Nanobody mutations against a DUF192 domain-containing protein

A tryptophan set in a loop was the most distinctive residue of the site on the target, a DUF192 domain-containing protein. Around it lay further loop residues, part of a helix and some strand positions, offering a mix of aromatic, polar and charged side chains.

Target sequence: MNIKNKIYMLRYSLLILSLLVAACNGKGNEQSEQSESRQLDYTATVTFLDSSEQEIVTVRSAIADDDNSRSEGLMNVQNMPEDAGMLFIFDDETPRSFWMANTPLSLDILFVNSEMEIVRIHRNTSPYSHENIVSETPAKYVVEVNAGFTLNHDIREGMMIEYSLDSPQ

The binder was a nanobody (VHH) of 116 residues, which at the outset could not be placed reliably on the target.

Starting sequence: EVQLQASGGGLVQAGGSLRLSCAASRSIDDFLFSGWYRQAPGKQRELVASIFSDGTTNYPDSVKGRFAISRDNAENTVYLQMNSLKPEDTAVYYCNTVDREMRLFWGQGTQVTVSS

Predicted starting complex, target first:
Amino acid sequence: MNIKNKIYMLRYSLLILSLLVAACNGKGNEQSEQSESRQLDYTATVTFLDSSEQEIVTVRSAIADDDNSRSEGLMNVQNMPEDAGMLFIFDDETPRSFWMANTPLSLDILFVNSEMEIVRIHRNTSPYSHENIVSETPAKYVVEVNAGFTLNHDIREGMMIEYSLDSPQ
Amino acid sequence: EVQLQASGGGLVQAGGSLRLSCAASRSIDDFLFSGWYRQAPGKQRELVASIFSDGTTNYPDSVKGRFAISRDNAENTVYLQMNSLKPEDTAVYYCNTVDREMRLFWGQGTQVTVSS
């Protein structure tokens, strides 16, 4: 049984493999969605302080300081560096509510008052959730970091932060 | 500042309907989120309906298909239509809203009592 029969069996094996690949590709439009991740400009530094006001850790931070940037937040951000976050800056100090709508990352969300004190931490928020995430206590700033960050660094309510903006060009 | 006034509560028989109103002191076009919550005695407050500025709504399974949230921009009011009411829907109902600055405002409660 000759070379033709061996070639025929090899072609059937390749067809089976290509059918499996085609099935995966037919369902694989998720890869193109991952390439659409929004990129952030990290232009500030947020410093977390312990109860003795000594530095625990810093993050590089994007800034949300107007209605549009605050409403967008981390929407459609698929990946954020472990040592990065977003700082929300408001004009006043009042109870705040956030959500995870269109937000693929799980986050730790910290509400901060005008004295730079962390007044509320929500850890491990659910991606894409529409549930309110509330400060309950008035807040002037919000810091968002990757989920697990606050536990890994033992950051707790009542601790302080500070921030600095990078120098403009 | 936003003031919210919730109203429309009362006593109703099981299977009946009520419409709650949450009137705002400012244009509701500025609101990113509005929600209705309820709290029965000895229980935690729970969300029963929400609406985002894009018109997207959300309901827990306990009220889905019976409750409907809506907005009337001309009246600066958010409504909760409650149909097929059950005794377990008895609670104080609260509305809240979140504006474009992520500021959270609560209304006073309105009592809903569903009798068998």
């Amino acid at each position: 049984m000759n070379i033709k029969n061996k070639i025929y069996m090899l072609r059937y094996s390749l067809l089976i493999l290509s059918l499996l690949v085609a099935a995966c590709n037919g369902k694989g439009n998720e890869q193109s969605e991952q390439s659409e991740s929004r990129q952030l400009d990290y232009t500030a530094t947020v410093t977390f302080l312990d109860s003795s006001e000594q530095e625990i850790v810093t993050v590089r931070s994007a800034i949300a300081d107007d209605d549009n940037s605050r409403s967008e937040g981390l929407m459609n951000v698929q990946n954020m560096p472990e040592d990065a976050g977003m700082l929300f800056i408001f004009d006043d100090e009042t109870p705040r509510s956030f959500w995870m709508a269109n937000t693929p990352l799980s986050l730790d969300i910290l509400f901060v008052n005008s004295e730079m004190e962390i007044v509320r931490i929500h850890r491990n928020t659910s991606p894409y959730s529409h549930e309110n995430i509330v400060s309950e206590t008035p807040a002037k700033y919000v810091v968002e970091v990757n989920a697990g960050f606050t536990l890994n660094h033992d950051i707790r309510e009542g601790m302080m932060i500070e921030y600095s903006l990078d120098s403009p060009q | 500042e936003v003031q919210l006034q919730a109203s429309g509560g009362g006593l109703v028989q099981a299977g009946g309907s009520l419409r709650l109103s949450c009137a705002a002191s400012r244009s509701i076009d500025d609101f990113l989120f509005s929600g209705w919550y309820r709290q029965a005695p000895g229980k935690q407050r729970e969300l029963v309906a929400s609406i985002f500025s894009d018109g997207t709504t959300n309901y827990p399974d306990s009220v889905k298909g019976r409750f409907a949230i809506s907005r009337d921009n001309a009246e600066n009011t958010v409504y909760l239509q409650m149909n097929s009411l059950k005794p377990e829907d008895t609670a104080v109902y609260y509305c809240n809203t979140v504006d474009r600055e992520m500021r959270l405002f609560w209304g006073q409660g309105t009592q809903v009592t569903v009798s068998s």

Every complex here was modeled, and every binding outcome was a prediction rather than a measurement. Numbering ran sequentially along each chain, with no antibody scheme applied. Each mutant was made from and compared with the parent sequence, meaning the best design up to that point.

1. The mutant with V to K at position 98, in CDR3, was predicted to be about as good a binder as the parent sequence. The lysine lay against target S97 and hydrogen-bonded to its backbone and side chain, as well as to target N132. The parent sequence offered no dependable contacts for comparison. These polar bonds brought no evident advantage, and valine stayed.

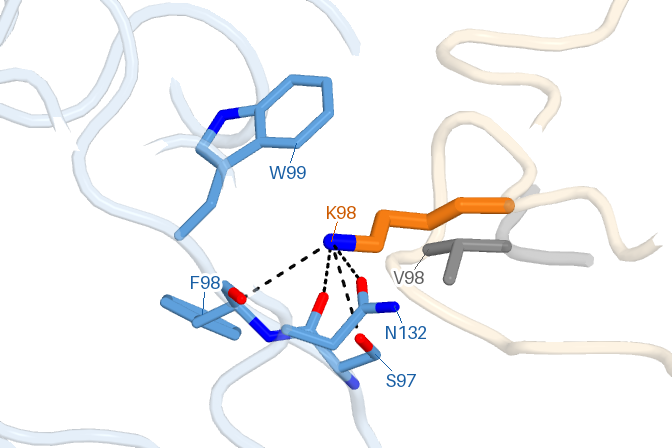
V to K at position 98, with the old side chain in gray, the new one in orange, and target S97, F98, W99 and N132 in blue. Here and below, any dashes link polar atoms that lie close in one sampled model; the text counts only contacts that most of the models share.

2. R to H at position 103, also in CDR3, was expected to weaken binding. A long, positively charged side chain gave way to a shorter, mostly neutral ring. Neither version had a settled position on the target, so no particular contact could be blamed. Arginine was retained.

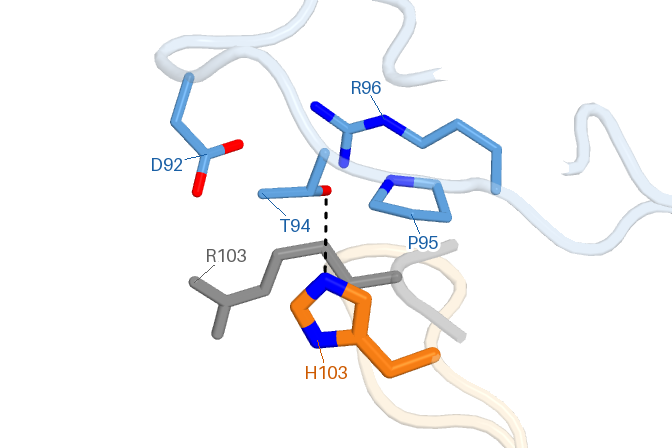
R to H at position 103, with target D92, T94, P95 and R96.

3. R to L at position 103 was a predicted regression from the parent sequence. Leucine kept some of arginine's hydrocarbon bulk but none of its charge or side-chain hydrogen bonding. That hinted at a role for the charged tip, although the binder's placement remained uncertain. The mutation was dropped.

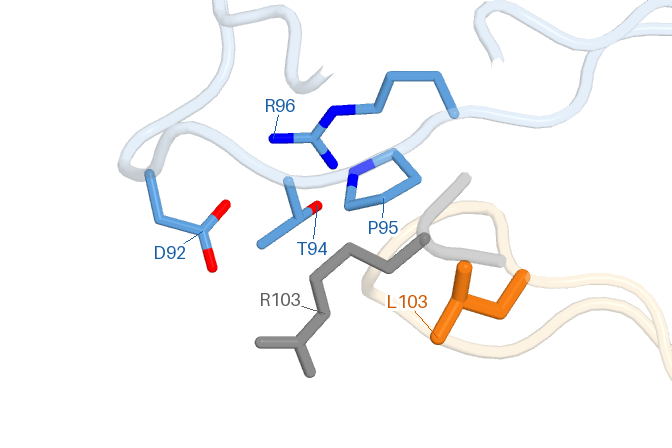
R to L at position 103, with target D92, T94, P95 and R96.

4. Next came R to N at position 100 with L to W at position 104, a CDR3 pair that worsened modeled binding. One removed a positive charge and the other added a large aromatic ring. With no reliable arrangement before or after, the loss could not be traced to either mutation, and neither was kept.

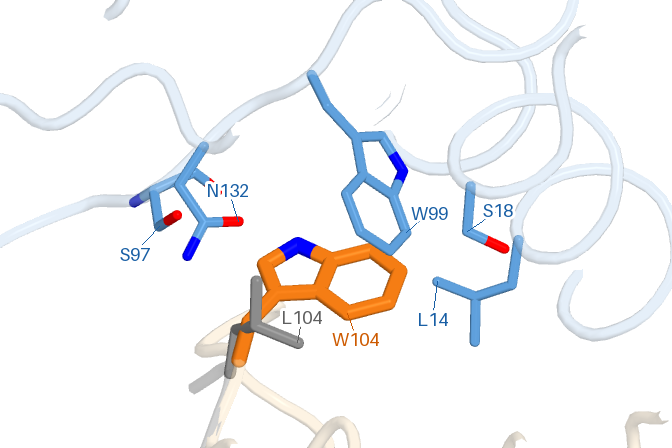
L to W at position 104, with the old binder laid onto the new pose and target L14, S18, S97, W99 and N132 drawn.

5. With R to W at position 103, the predicted interaction with the target suffered. The complex was again too uncertain to supply an explanation. Still, a large ring had replaced arginine no more successfully than histidine or leucine, suggesting that size alone was not enough here. The parent sequence stood.

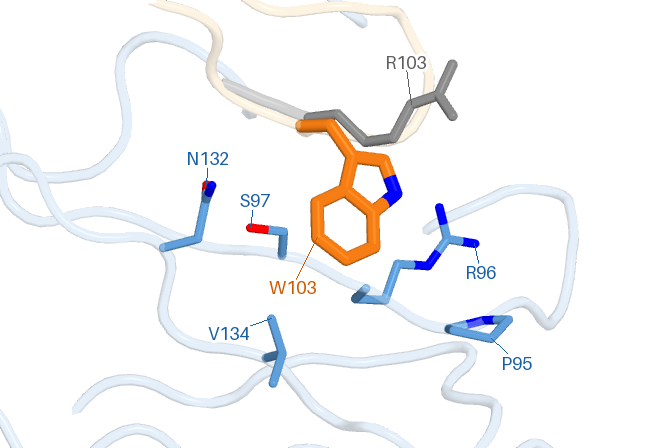
R to W at position 103, with the old binder laid onto the new pose and target P95, R96, S97, N132 and V134 drawn.

6. The mutant with M to Q at position 102, in CDR3, was computed to be a worse binder than the parent sequence. Glutamine had a similar reach to methionine but ended in a polar amide instead of a hydrophobic thioether. Neither design gave trustworthy contacts to account for the difference, and methionine remained.

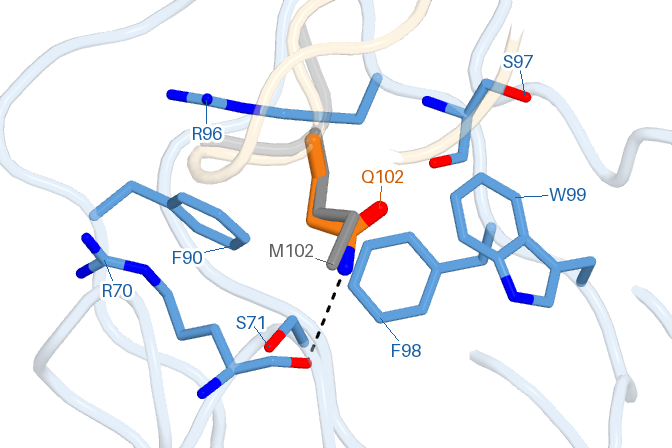
M to Q at position 102, with target R70, S71, F90, R96, S97, F98 and W99.

7. L to F at position 104 was expected to weaken binding. The side chain stayed hydrophobic but became larger and flatter. The binder still had no well-defined orientation on the target, leaving the cause open, and the mutation was discarded.

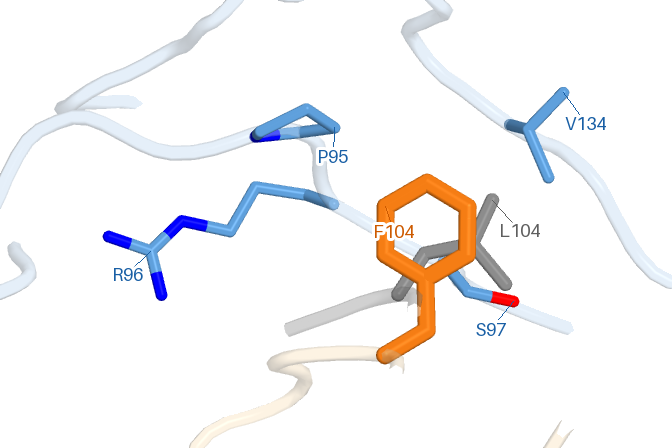
L to F at position 104, with target P95, R96, S97 and V134.

8. E to Q at position 101, in CDR3, was a predicted improvement on the parent sequence. The previously uncertain binder now took a defined position, with the backbone of its Q101 hydrogen-bonded to target R96. Glutamate could in principle have made that backbone bond too, so the likelier cause was the removal of a negative charge near the target's acidic D91 and D92. The mutation was carried forward.

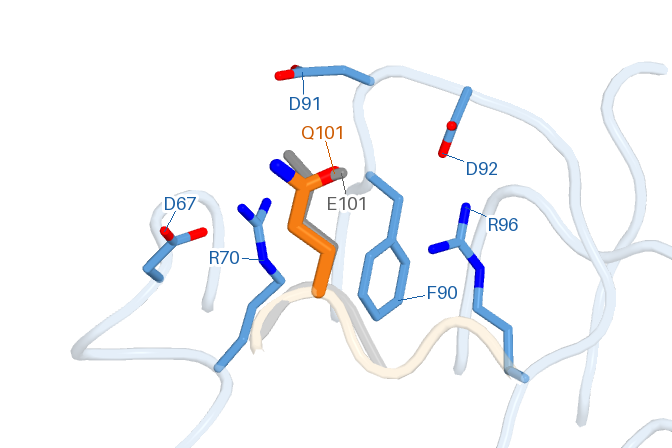
E to Q at position 101, with target D67, R70, F90, D91, D92 and R96.

9. Next came R to I at position 103, which worsened modeled binding. Both side chains touched target T94, but only arginine formed a salt bridge with target D92. Elsewhere, binder L47 and N58 picked up target H130, and binder F52 reached target A101. Meanwhile binder F33 left target N132, binder M102 left target S71, and binder L104 lost its backbone hydrogen bond with target P95. Loss of the positive charge was a plausible cause, consistent with the histidine, leucine and tryptophan mutants as well. Arginine stayed.

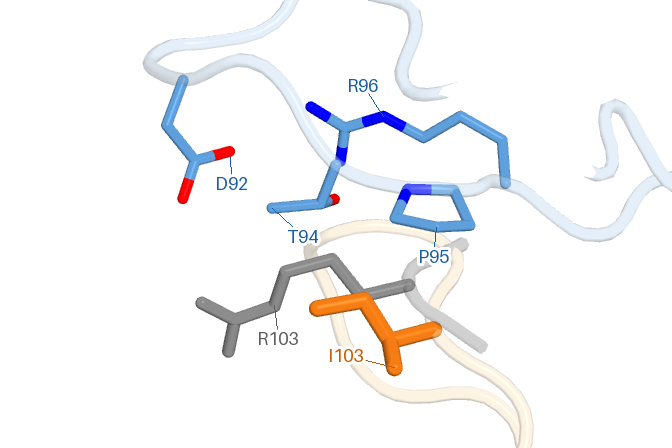
R to I at position 103, with target D92, T94, P95 and R96.

10. With L to P at position 104, the predicted interaction with the target benefited. Leucine had rested against target P95, S97 and V134 and shared a backbone hydrogen bond with P95. Proline, which lacks a backbone NH, gave up that bond and the V134 contact and lay along target P95, R96 and S97. Binder F52 also met target A101, binder N58 met target H130, and binder Q101 hydrogen-bonded to target D91. The compact ring may have held CDR3 in a suitable shape, as the bulkier phenylalanine and tryptophan could not. Proline joined the parent sequence.

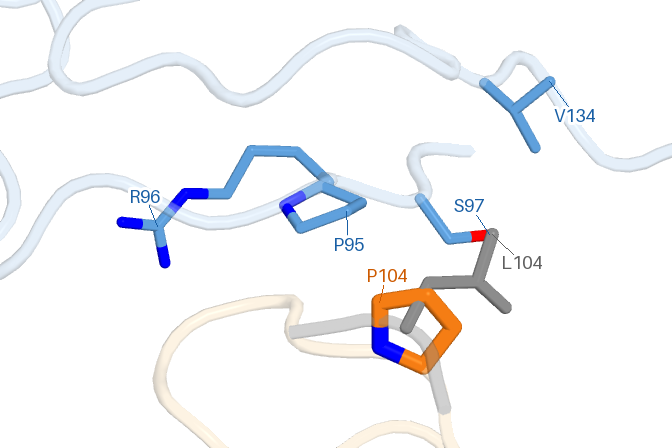
L to P at position 104, with target P95, R96, S97 and V134.

11. The mutant with R to F at position 100 and M to H at position 102 was predicted to be a better binder than the parent sequence. Phenylalanine leaned on target D67, as arginine had done without forming a salt bridge. Methionine had touched target R70, S71, F90, R96 and F98. Histidine kept R70, F90 and F98, exchanged the others for target W99, and preserved the backbone-to-backbone bond with target S97. It also added hydrogen bonds to the backbone of target R70 and S97. A small polar ring seemed to suit this aromatic recess, where glutamine's polarity alone had not helped, but the credit could not be divided between the mutations. Both were kept.

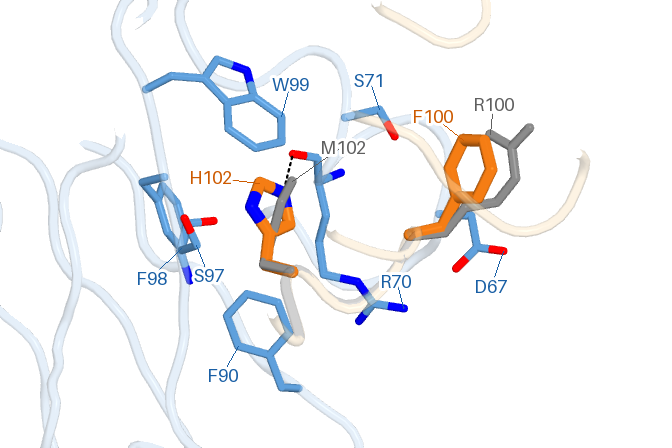
R to F at position 100 and M to H at position 102, with target D67, R70, S71, F90, S97, F98 and W99.

12. N to Y at position 58, in CDR2, was expected to improve binding. Both residues sat against target H130, while binder F52 lost its own contact with that histidine. Tyrosine probably offered the target ring a broader, flatter face than the small amide had. This mutant became the parent sequence.

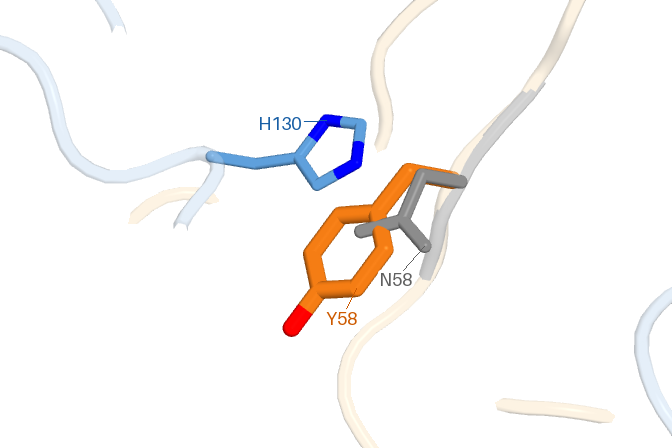
N to Y at position 58, with the old binder laid onto the new pose and target H130 drawn.

13. D to S at position 29, in CDR1, made essentially no predicted change from the parent sequence. Neither side chain had a lasting contact with the target, which probably explained why losing the charge mattered little. Binder F100 gained a contact with target S71 to no apparent benefit, and aspartate was retained.

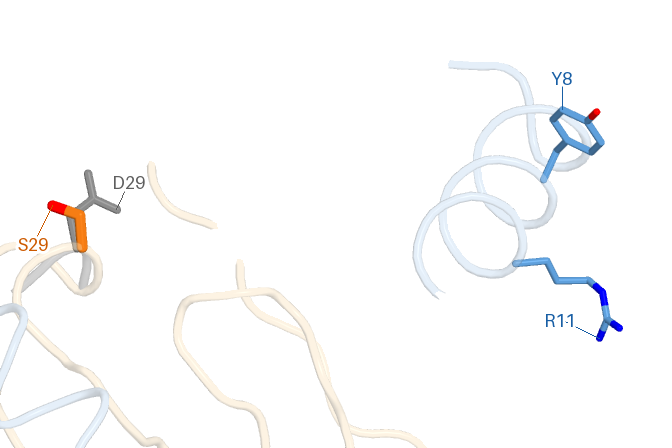
D to S at position 29, with target Y8 and R11.

14. Next came F to W at position 33 with S to L at position 34, a CDR1 pair that improved modeled binding. The new tryptophan lay against target W99, as phenylalanine had, while position 34 made no persistent target contact in either form. In the binder's framework, Y37 gained a hydrogen bond to the backbone of target N132. The larger ring may have covered target W99 better, or leucine may have steadied the nanobody from within, but neither was tested alone. Both were carried forward.

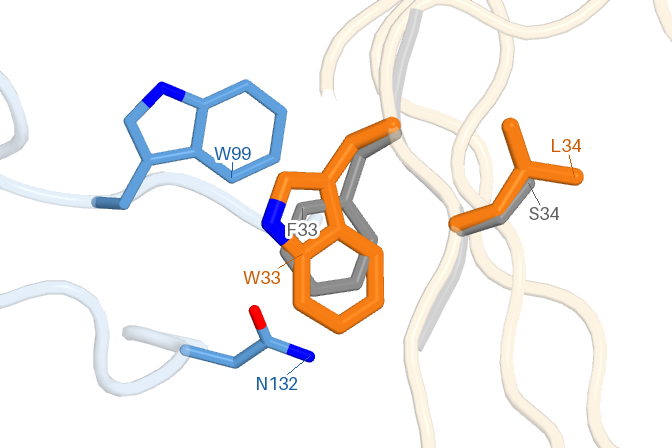
F to W at position 33 and S to L at position 34, with target W99 and N132.

15. With N to L at position 96, at the base of CDR3, the predicted interaction with the target suffered. Asparagine had hydrogen-bonded to target N132, whereas the similarly sized but nonpolar leucine only grazed it. Binder W33 came into contact with target N132, apparently without making up for the lost bond. Asparagine remained.

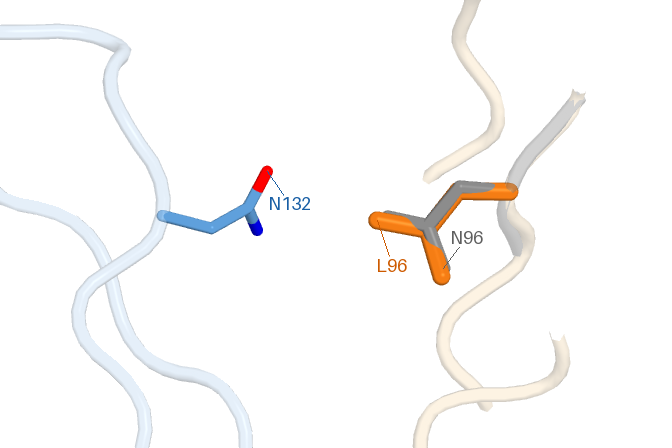
N to L at position 96, with the old binder laid onto the new pose and target N132 drawn.

16. The mutant with H to W at position 102 was computed to be a far worse binder than the parent sequence. Tryptophan kept target F90 and F98 and the backbone-to-backbone bond with target S97, and newly reached target F88, R96 and V142. However, it left target R70 and W99 and lost histidine's side-chain bonds to the target backbone. Binder Y37 and N96 also lost their hydrogen bonds to target N132, and binder P104 parted from target P95. The larger ring had probably wedged into the recess and displaced the surrounding interface. Histidine was kept.

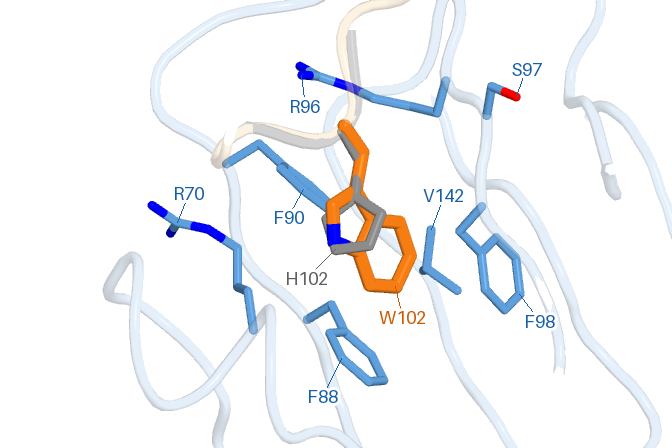
H to W at position 102, with target R70, F88, F90, R96, S97, F98 and V142.

The best design overall was mutant 14, which differed from the start by W33, L34, Y58, F100, Q101, H102 and P104. It was predicted to bind far better than the starting nanobody, and its interface was modeled with confidence.

Final sequence: EVQLQASGGGLVQAGGSLRLSCAASRSIDDFLWLGWYRQAPGKQRELVASIFSDGTTYYPDSVKGRFAISRDNAENTVYLQMNSLKPEDTAVYYCNTVDFQHRPFWGQGTQVTVSS

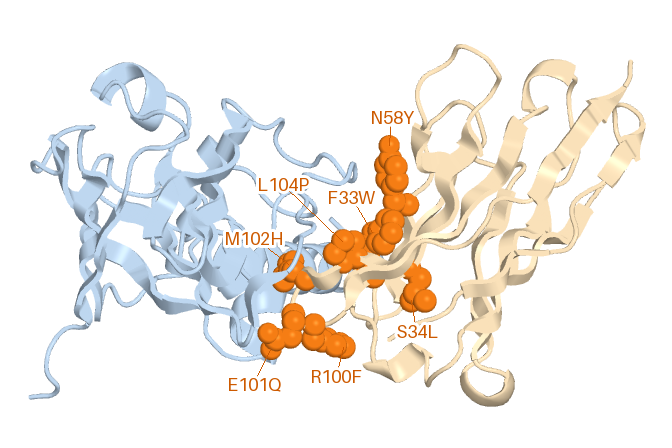
The whole final complex, with the target in pale blue, the binder in pale orange and the side chains that differ from the start as orange spheres.

The predictions favored a binder whose CDR3 followed the target from F90 to W99. At binder position 102 they preferred histidine, which fitted among target F90, F98 and W99 while bonding to the target backbone. Beside it they favored a neutral amide at 101 for target D91, arginine at 103 for target D92 despite the nearby positive charge of target R96, and proline at 104. Phenylalanine at 100 was supported only together with histidine at 102.

Around that core, the models favored hydrophobic cover for target W99 from binder L32, W33, F52 and V98, although W33 was tested only with L34, and lysine at 98 was tolerated in the starting design. They also favored tyrosine at 58 joining binder L47 on target H130, and hydrogen bonds from binder Y37 and N96 to target N132. The binder choices they argued against were an acid at 101, loss of the positive charge at 103, a large aromatic at 104, leucine at 96, and glutamine or especially tryptophan at 102.